# Shaping a minibinder against a HIT domain protein

The target is a HIT domain-containing protein from Lentisphaerota. Its binding site combines an exposed β-strand with neighboring helices, and a 64-residue minibinder meets it with a strand and a helix of its own. All structures and outcomes here are computed, with binding judged from predicted interfaces rather than measured.

Target sequence: MDNCVFCRIIAGGLPSDKVYEDDLVVAFLDIAPLCKGHSLIVPKEHHNSLTTLPPVFSARMMEVAPKLGVALMRAVGGDGFNLLLSNGACAGQVVPHVHLHVIPRRNDDGVRLPAKTTPYDNPEEKADILSKTKARLNA

Starting binder: NYDDFELFIDIKEISDGKFRAKVYLRNKKKELELEFEGDIEKIAMVLYMVFAYIIKNKLYKFFQ

Backbone model:
């Protein structure tokens, strides 16, 4: 995809600081990291949504993600890591090519993830959402 | 949009080589939370199962 920044990185048309690469995925440092070592795991085939991505790619991404997370955590002297996938623009996906964030974390890094919770307005709203969801799942 | 969702996983090392993972999966209709502990191999296996669940639920949407 000529206008996809991740496709251009995969094809060698844009530079990246790669930390891992195999036949299905590539991982590289985020250019605007939330925390030091913040990386992206990207499948080498262009799909906007995880729901259209062939399972062989998502399987490889999940195989790599925890190992990369530990490696990055160790490299920065961290205490843990986050994995974040935002699927769809409403969920915060800015680049429309599936990618998984790997974010090394330190207990004192001051970064707040995930976002603030949103309570239901009242019990009736919750009950209504539940009822409608069950109906659609059973249809 | 029914396809929009966020997967967030918080992984903390609680002792050398042992981790606690908290998994949050959210969309407009569903919220899934789970917590487990294990080595990195167990974390990888469970994450694979979470992604398989996401794929399976995509198929159910065609019947809505």
């Amino acid at each position: 995809m000529d206008n996809c920044v991740f496709c251009r990185i995969i094809a060698g048309g844009l530079p990246s600081d790669k930390v891992y690469e195999d036949d299905l995925v590539v991982a590289f440092l985020d250019i605007a990291p939330l925390c030091k070592g913040h990386s992206l795991i990207v499948p080498k085939e262009h799909h906007n949504s995880l729901t259209t991505l062939p399972p062989v790619f998502s399987a490889r991404m999940m195989e790599v993600a925890p190992k990369l997370g530990v490696a990055l955590m160790r490299a920065v002297g961290g205490d843990g890591f986050n994995l974040l996938l935002s699927n769809g623009a409403c969920a915060g996906q800015v680049v429309p090519h599936v990618h998984l964030h790997v974010i090394p974390r330190r207990n004192d890094d001051g970064v707040r993830l995930p976002a603030k919770t949103t309570p239901y307005d009242n019990p009736e709203e919750k009950a209504d959402i539940l009822s409608k969801t069950k109906a659609r799942l059973n249809a | 949009n029914y396809d929009d969702f966020e997967l967030f996983i918080d992984i903390k090392e609680i002792s050398d080589g042992k981790f606690r993972a908290k998994v949050y999966l959210r969309n407009k209709k569903k919220e899934l939370e789970l917590e487990f502990e294990g080595d990195i191999e167990k974390i990888a296996m469970v994450l694979y199962m979470v992604f398989a669940y996401i794929i399976k639920n995509k198929l159910y949407k065609f019947f809505q």

Each step modifies the current lead, the best design so far, and is compared with it.

## The paired strands

Binder F5, D10 and I11 lie on the first strand. F5 rests against target L50, L85 and N87, D10 hydrogen-bonds to target N82, and I11 touches target F81 and L83. What does F5→L/D10→Y/I11→M do? The modelled interface deteriorates sharply, leaving no reliable pose. Losing an aromatic ring and a polar contact together may be too much.

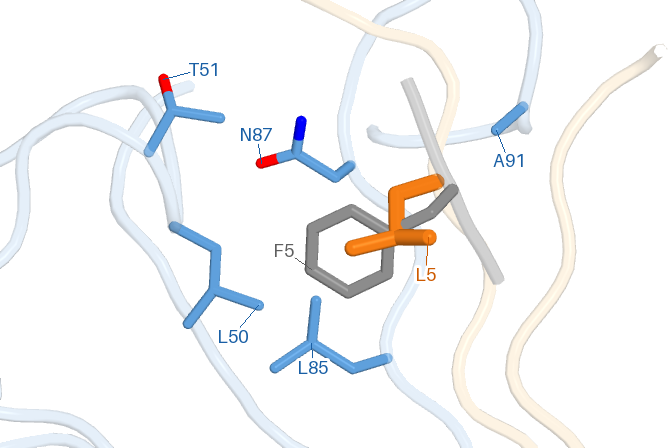
F5→L beside target L50, L85 and N87, with the old side chain gray, the new one orange and target residues blue. Here and below, any dashes link polar atoms that lie close in one sampled model; the description keeps to bonds found in a majority of the models.

Binder L7 pairs its backbone with target L85, while F19, on the second strand, leans on target V70 and M73. How does L7→E/F19→V fare? Again the deterioration is severe, and the binder cannot be placed with confidence. A charge near leucines and a smaller hydrophobic side chain are both plausible causes.

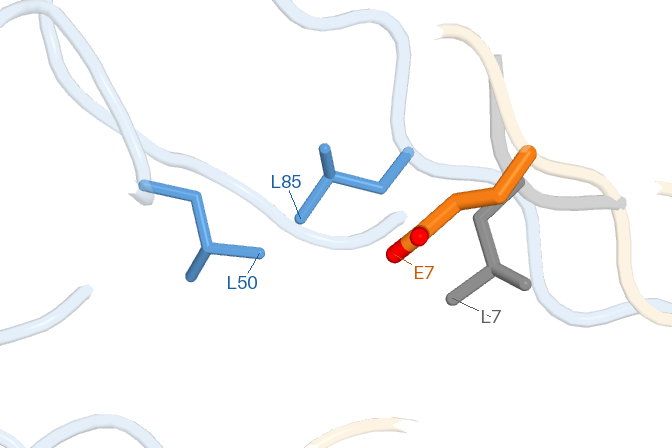
L7→E near target L50 and L85, with the variant laid onto the earlier pose.

Binder I11 touches target F81 and L83, loop residue K28 has no consistent partner, and A44 on the first helix grazes target M62 and P66. What about I11→V/K28→S/A44→T? The modelled interface improves, making this the current lead. V11 keeps its backbone bond and packing with target F81 but leaves L83, and T44 also brushes target E63. These small shifts do not clearly explain the gain.

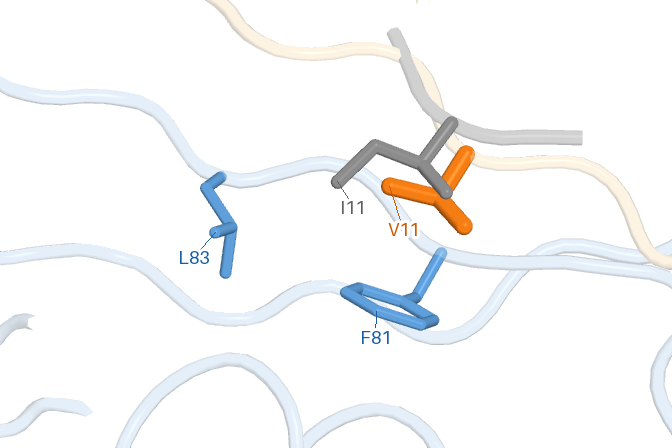
I11→V beside target F81 and L83.

Binder D3, in the opening loop, has no stable contact in this lead, and E6 lies against target L84. Does D3→N/E6→Q matter? The modelled interface holds about level, so the lead stays. N3 gains a backbone hydrogen bond to target N87 and Q6 bonds to target S86, with no evident net benefit.

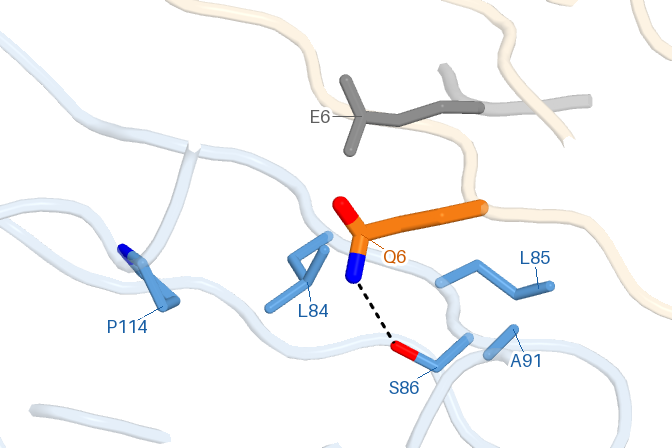
E6→Q near target L84 and S86.

## The helical face and its neighboring strand

Binder G17 sits in a loop just within reach of target R74, and Y48 on the first helix contacts target A59. What follows from G17→D/Y48→S? An improvement in the modelled interface makes this the current lead. D17 takes over a salt bridge to target R74 from binder D16. S48 only skims target M62 and E63, while binder T44 settles against target P66. A better-placed charge or a less crowded helix could be responsible.

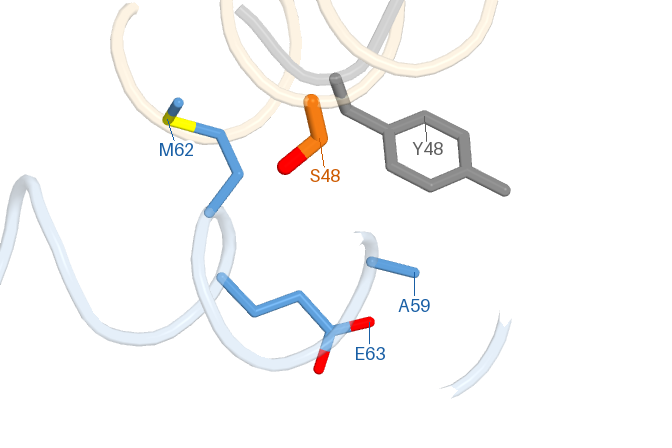
Y48→S near target A59, M62 and E63.

Binder D10 bonds to target N82, E13 touches target M73 and forms a salt bridge with R74, and I55 contacts target L50. Where does D10→E/E13→Y/I55→V take the design? The modelled interface deteriorates. V55 retains its partner and adds target P55, but E10 loses its hydrogen bond, and neither Y13 nor D17 bridges to target R74. The missing polar contacts are the likeliest explanation.

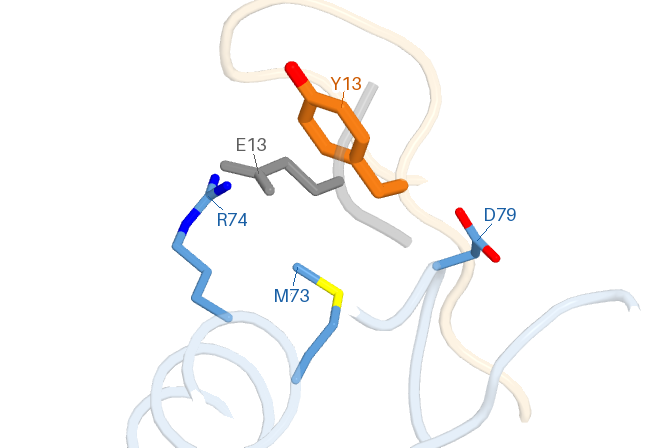
E13→Y beside target M73, R74 and D79.

Binder L7 and I9 pair with the backbone of target L85 and L83, and I9 also packs against L83. Valine is common in strands, so what comes of L7→V/I9→V? The result is a deterioration. Both backbone pairings survive, but binder F5 loses touch with target L85. Shorter side chains may fill this hydrophobic seam less well.

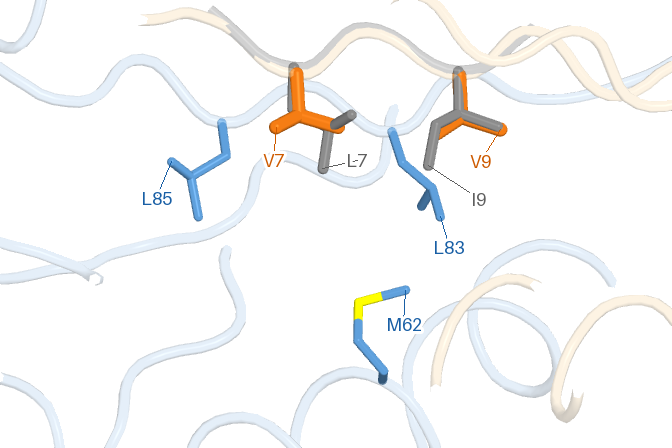
I9→V and L7→V near target M62, L83 and L85.

Binder loop residue D4 rests on target G88 and C90, bonding to the C90 backbone, while I9 meets target L83. What happens with D4→N/I9→Y? The modelled interface deteriorates greatly. N4 adds a bond to the target A89 backbone and Y9 reaches target M62, yet binder L47 loses M62, F5 loses target L85, and the D17 salt bridge breaks. The bulky ring may displace its neighbors.

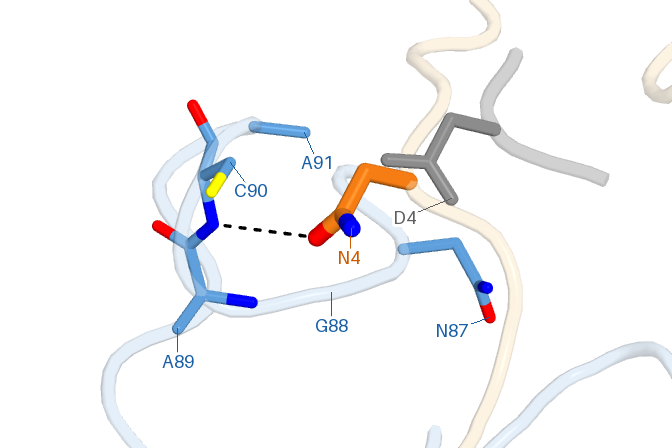
D4→N beside target G88, A89 and C90.

Binder T44 contacts target E63, P66 and K67, S48 is at the fringe of target M62 and E63, and Y60 on the second helix touches target T51. How does T44→R/S48→Y/Y60→F turn out? It brings a deterioration. Y48 packs against target A59 and M62, but R44 keeps only E63 and F60 has no lasting contact. The larger residues may shift the first helix, though the lost hydroxyl at 60 could also matter.

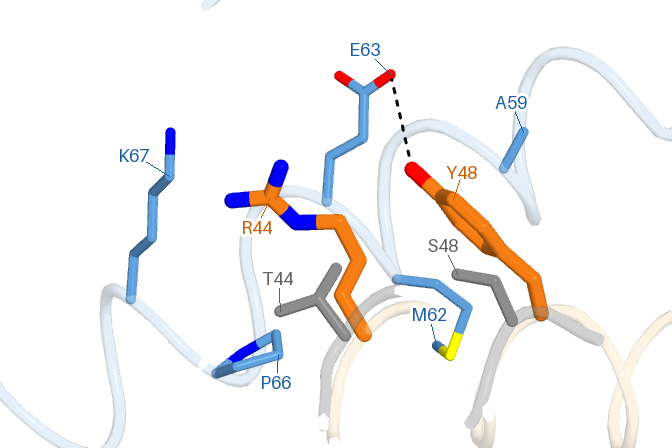
T44→R and S48→Y near target A59, M62, E63 and P66, with the old binder laid onto the new pose.

## Side chains along the sheet

Binder E6 rests on target L84, and D10 bonds to target N82. What is the effect of E6→R/D10→I? The modelled interface deteriorates. R6 adds hydrogen bonds to target S86 and the A91 backbone, but I10 cannot bond to N82. Every variant replacing D10 has fared worse, which suggests that the short polar side chain matters, although it is never changed alone.

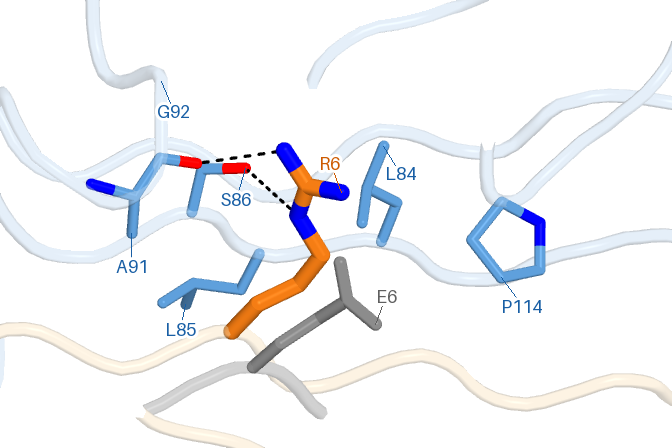
E6→R near target L84, S86 and A91.

Binder E6 covers target L84, V11 meets target F81, and I40 on the first helix contacts target P66 and V70. What if all three shrink, as E6→S/V11→A/I40→V? Deterioration follows. A11 and V40 keep their partners, and V40 adds target K67, but S6 no longer packs against L84. Binder E13 and T44 also lose contacts, so thinner packing is a reasonable suspect.

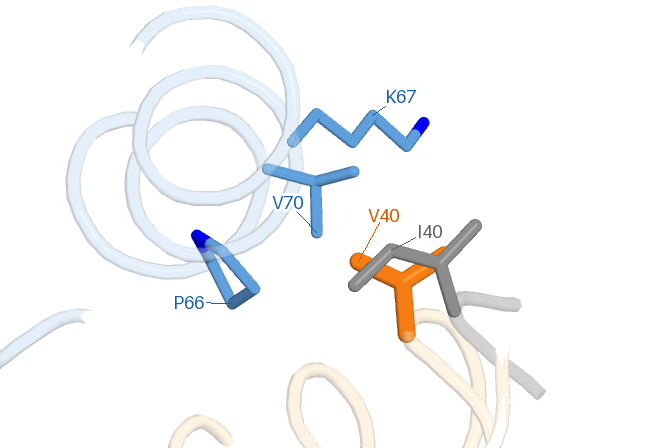
I40→V beside target P66, K67 and V70.

With binder E6 still on target L84, and F63 on the second helix lacking a regular partner, what does E6→Q/F63→L give? The modelled interface improves, and this becomes the current lead. Q6 keeps L84 and bonds to target S86, while L63 makes no steady contact. Since Q6 brought no gain alongside N3 earlier, the bond alone is a doubtful explanation, and L63 might act through the binder's fold.

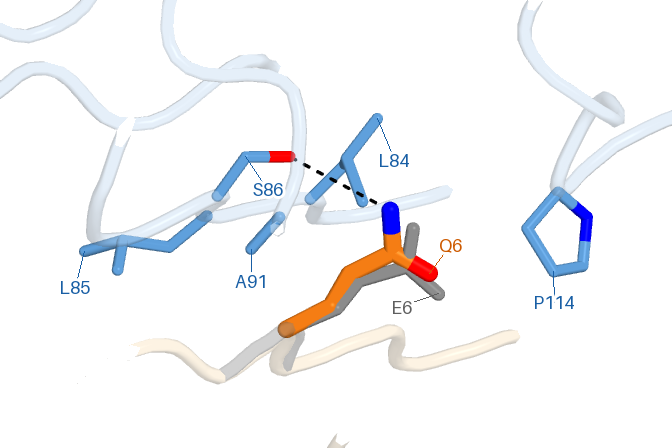
E6→Q near target L84, S86 and A91.

Binder F5 packs against target L50 and N87, Q6 meets target L84 and S86, and F8 spans target N82, L84, L113 and P114. What does F5→L/Q6→H/F8→M produce? The modelled interface deteriorates steeply. L5 keeps only its backbone pairing, H6 loses the S86 bond, and M8 retains just L84 and L113. The broad rings probably supply coverage that these replacements lack.

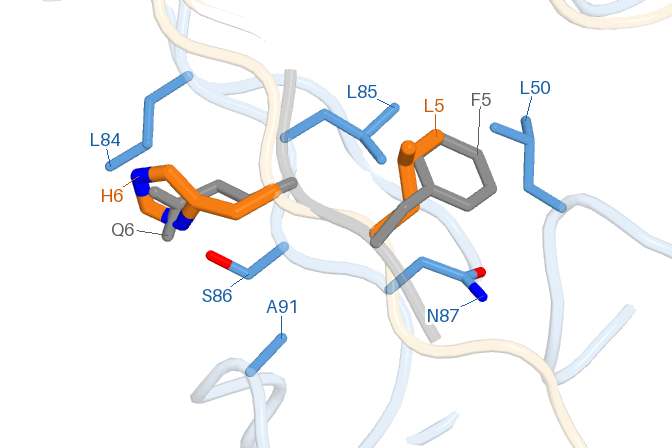
F5→L and Q6→H near target L50, L84, S86 and N87, with the old binder laid onto the new pose.

Binder F8 covers that same patch, while F51 on the first helix contacts target L50, S58 and M62. How about F8→Y/F51→M? Here the modelled interface improves, and the pair carries forward as the current lead. Y8 gives up target P114 but hydrogen-bonds to target N82, and M51 keeps all its partners. Either the added hydroxyl or a more flexible fit at 51 could help.

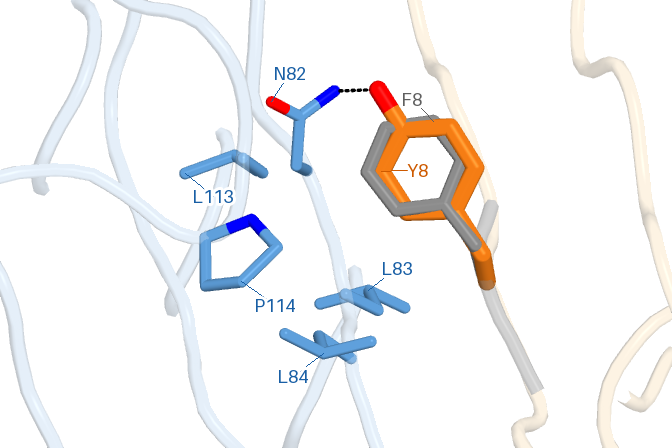
F8→Y beside target N82, L84, L113 and P114.

Binder D3 now makes a backbone hydrogen bond to target N87, and Y8 bonds to target N82. What changes with D3→N/Y8→F? The modelled interface stays much the same, as does the lead. N3 adds contact with target T51, and F8 trades the N82 bond for target P114. Either ring seems acceptable, which hints that M51 contributed to the previous gain.

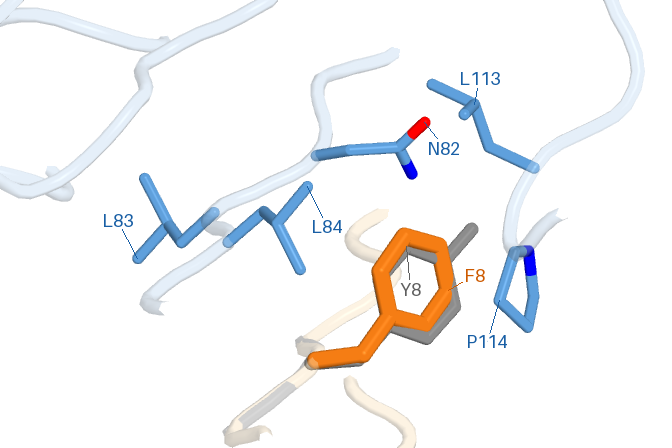
Y8→F beside target N82, L84, L113 and P114.

## The two ends of the strand

Binder D3 bonds to target N87, while K12 lightly touches target D79, G80 and N107. Does D3→E/K12→Q shift anything? The modelled interface is essentially unchanged, and the lead is kept. E3 preserves the backbone bond and reaches target T51, while Q12 remains peripheral. Both positions appear tolerant of these polar replacements.

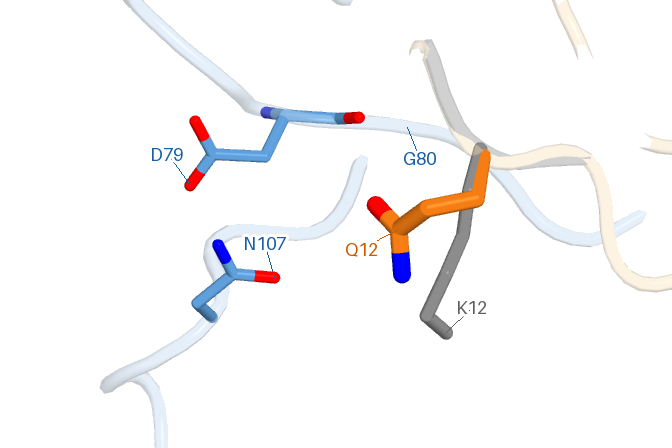
K12→Q near target D79, G80 and N107.

Binder F5, L7 and V11 pair with target N87, L85 and F81, respectively. What results from F5→P/L7→I/V11→K? The deterioration is large, with no dependable pose. Proline lacks the backbone NH used in strand pairing, and lysine brings a charge beside target F81, so either could disrupt the sheet.

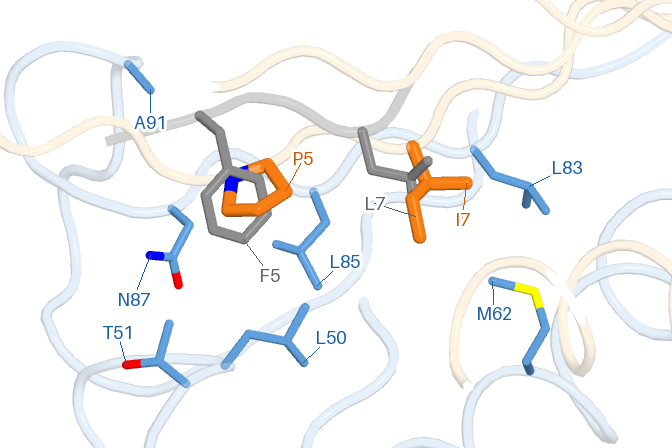
F5→P and L7→I near target L50, L85 and N87, with the variant laid onto the earlier pose.

## What this target wants

The best design is the lead that acquired F8→Y/F51→M. It also carries E6→Q/I11→V/G17→D/K28→S/A44→T/Y48→S/F63→L, and its confidently modelled interface is far better than the starting one.

Final binder: NYDDFQLYIDVKEISDDKFRAKVYLRNSKKELELEFEGDIEKITMVLSMVMAYIIKNKLYKFLQ

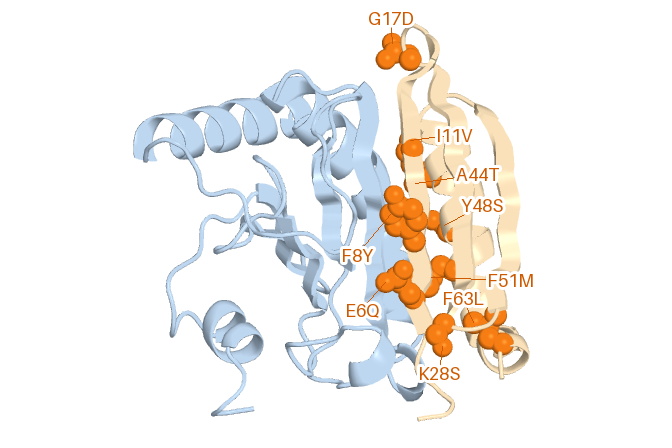
The final complex, with the target pale blue, the binder pale orange and side chains that differ from the start as orange spheres.

The predictions favor an unbroken binder strand, with positions 5, 7, 9, 11 and 13 pairing with target N87, L85, L83, F81 and D79. Along it they favor phenylalanine at 5, leucine at 7, isoleucine at 9 and a β-branched hydrophobic residue at 11. On the other face, glutamine or glutamate at 6 and an aromatic ring at 8 cover target L84, while aspartate at 10 bonds to target N82.

Against the target's helices, the favored binder places acids at 13 and 17 beside target R74, with F19, I40, L47 and M51 providing hydrophobic packing and small residues at 44 and 48. Because substitutions always come in groups, these preferences are inferences. The models argue against proline or buried charges in the pairing strand, extra bulk at binder position 9, and losing the ring at 5 or the polar contacts to target N82 and R74.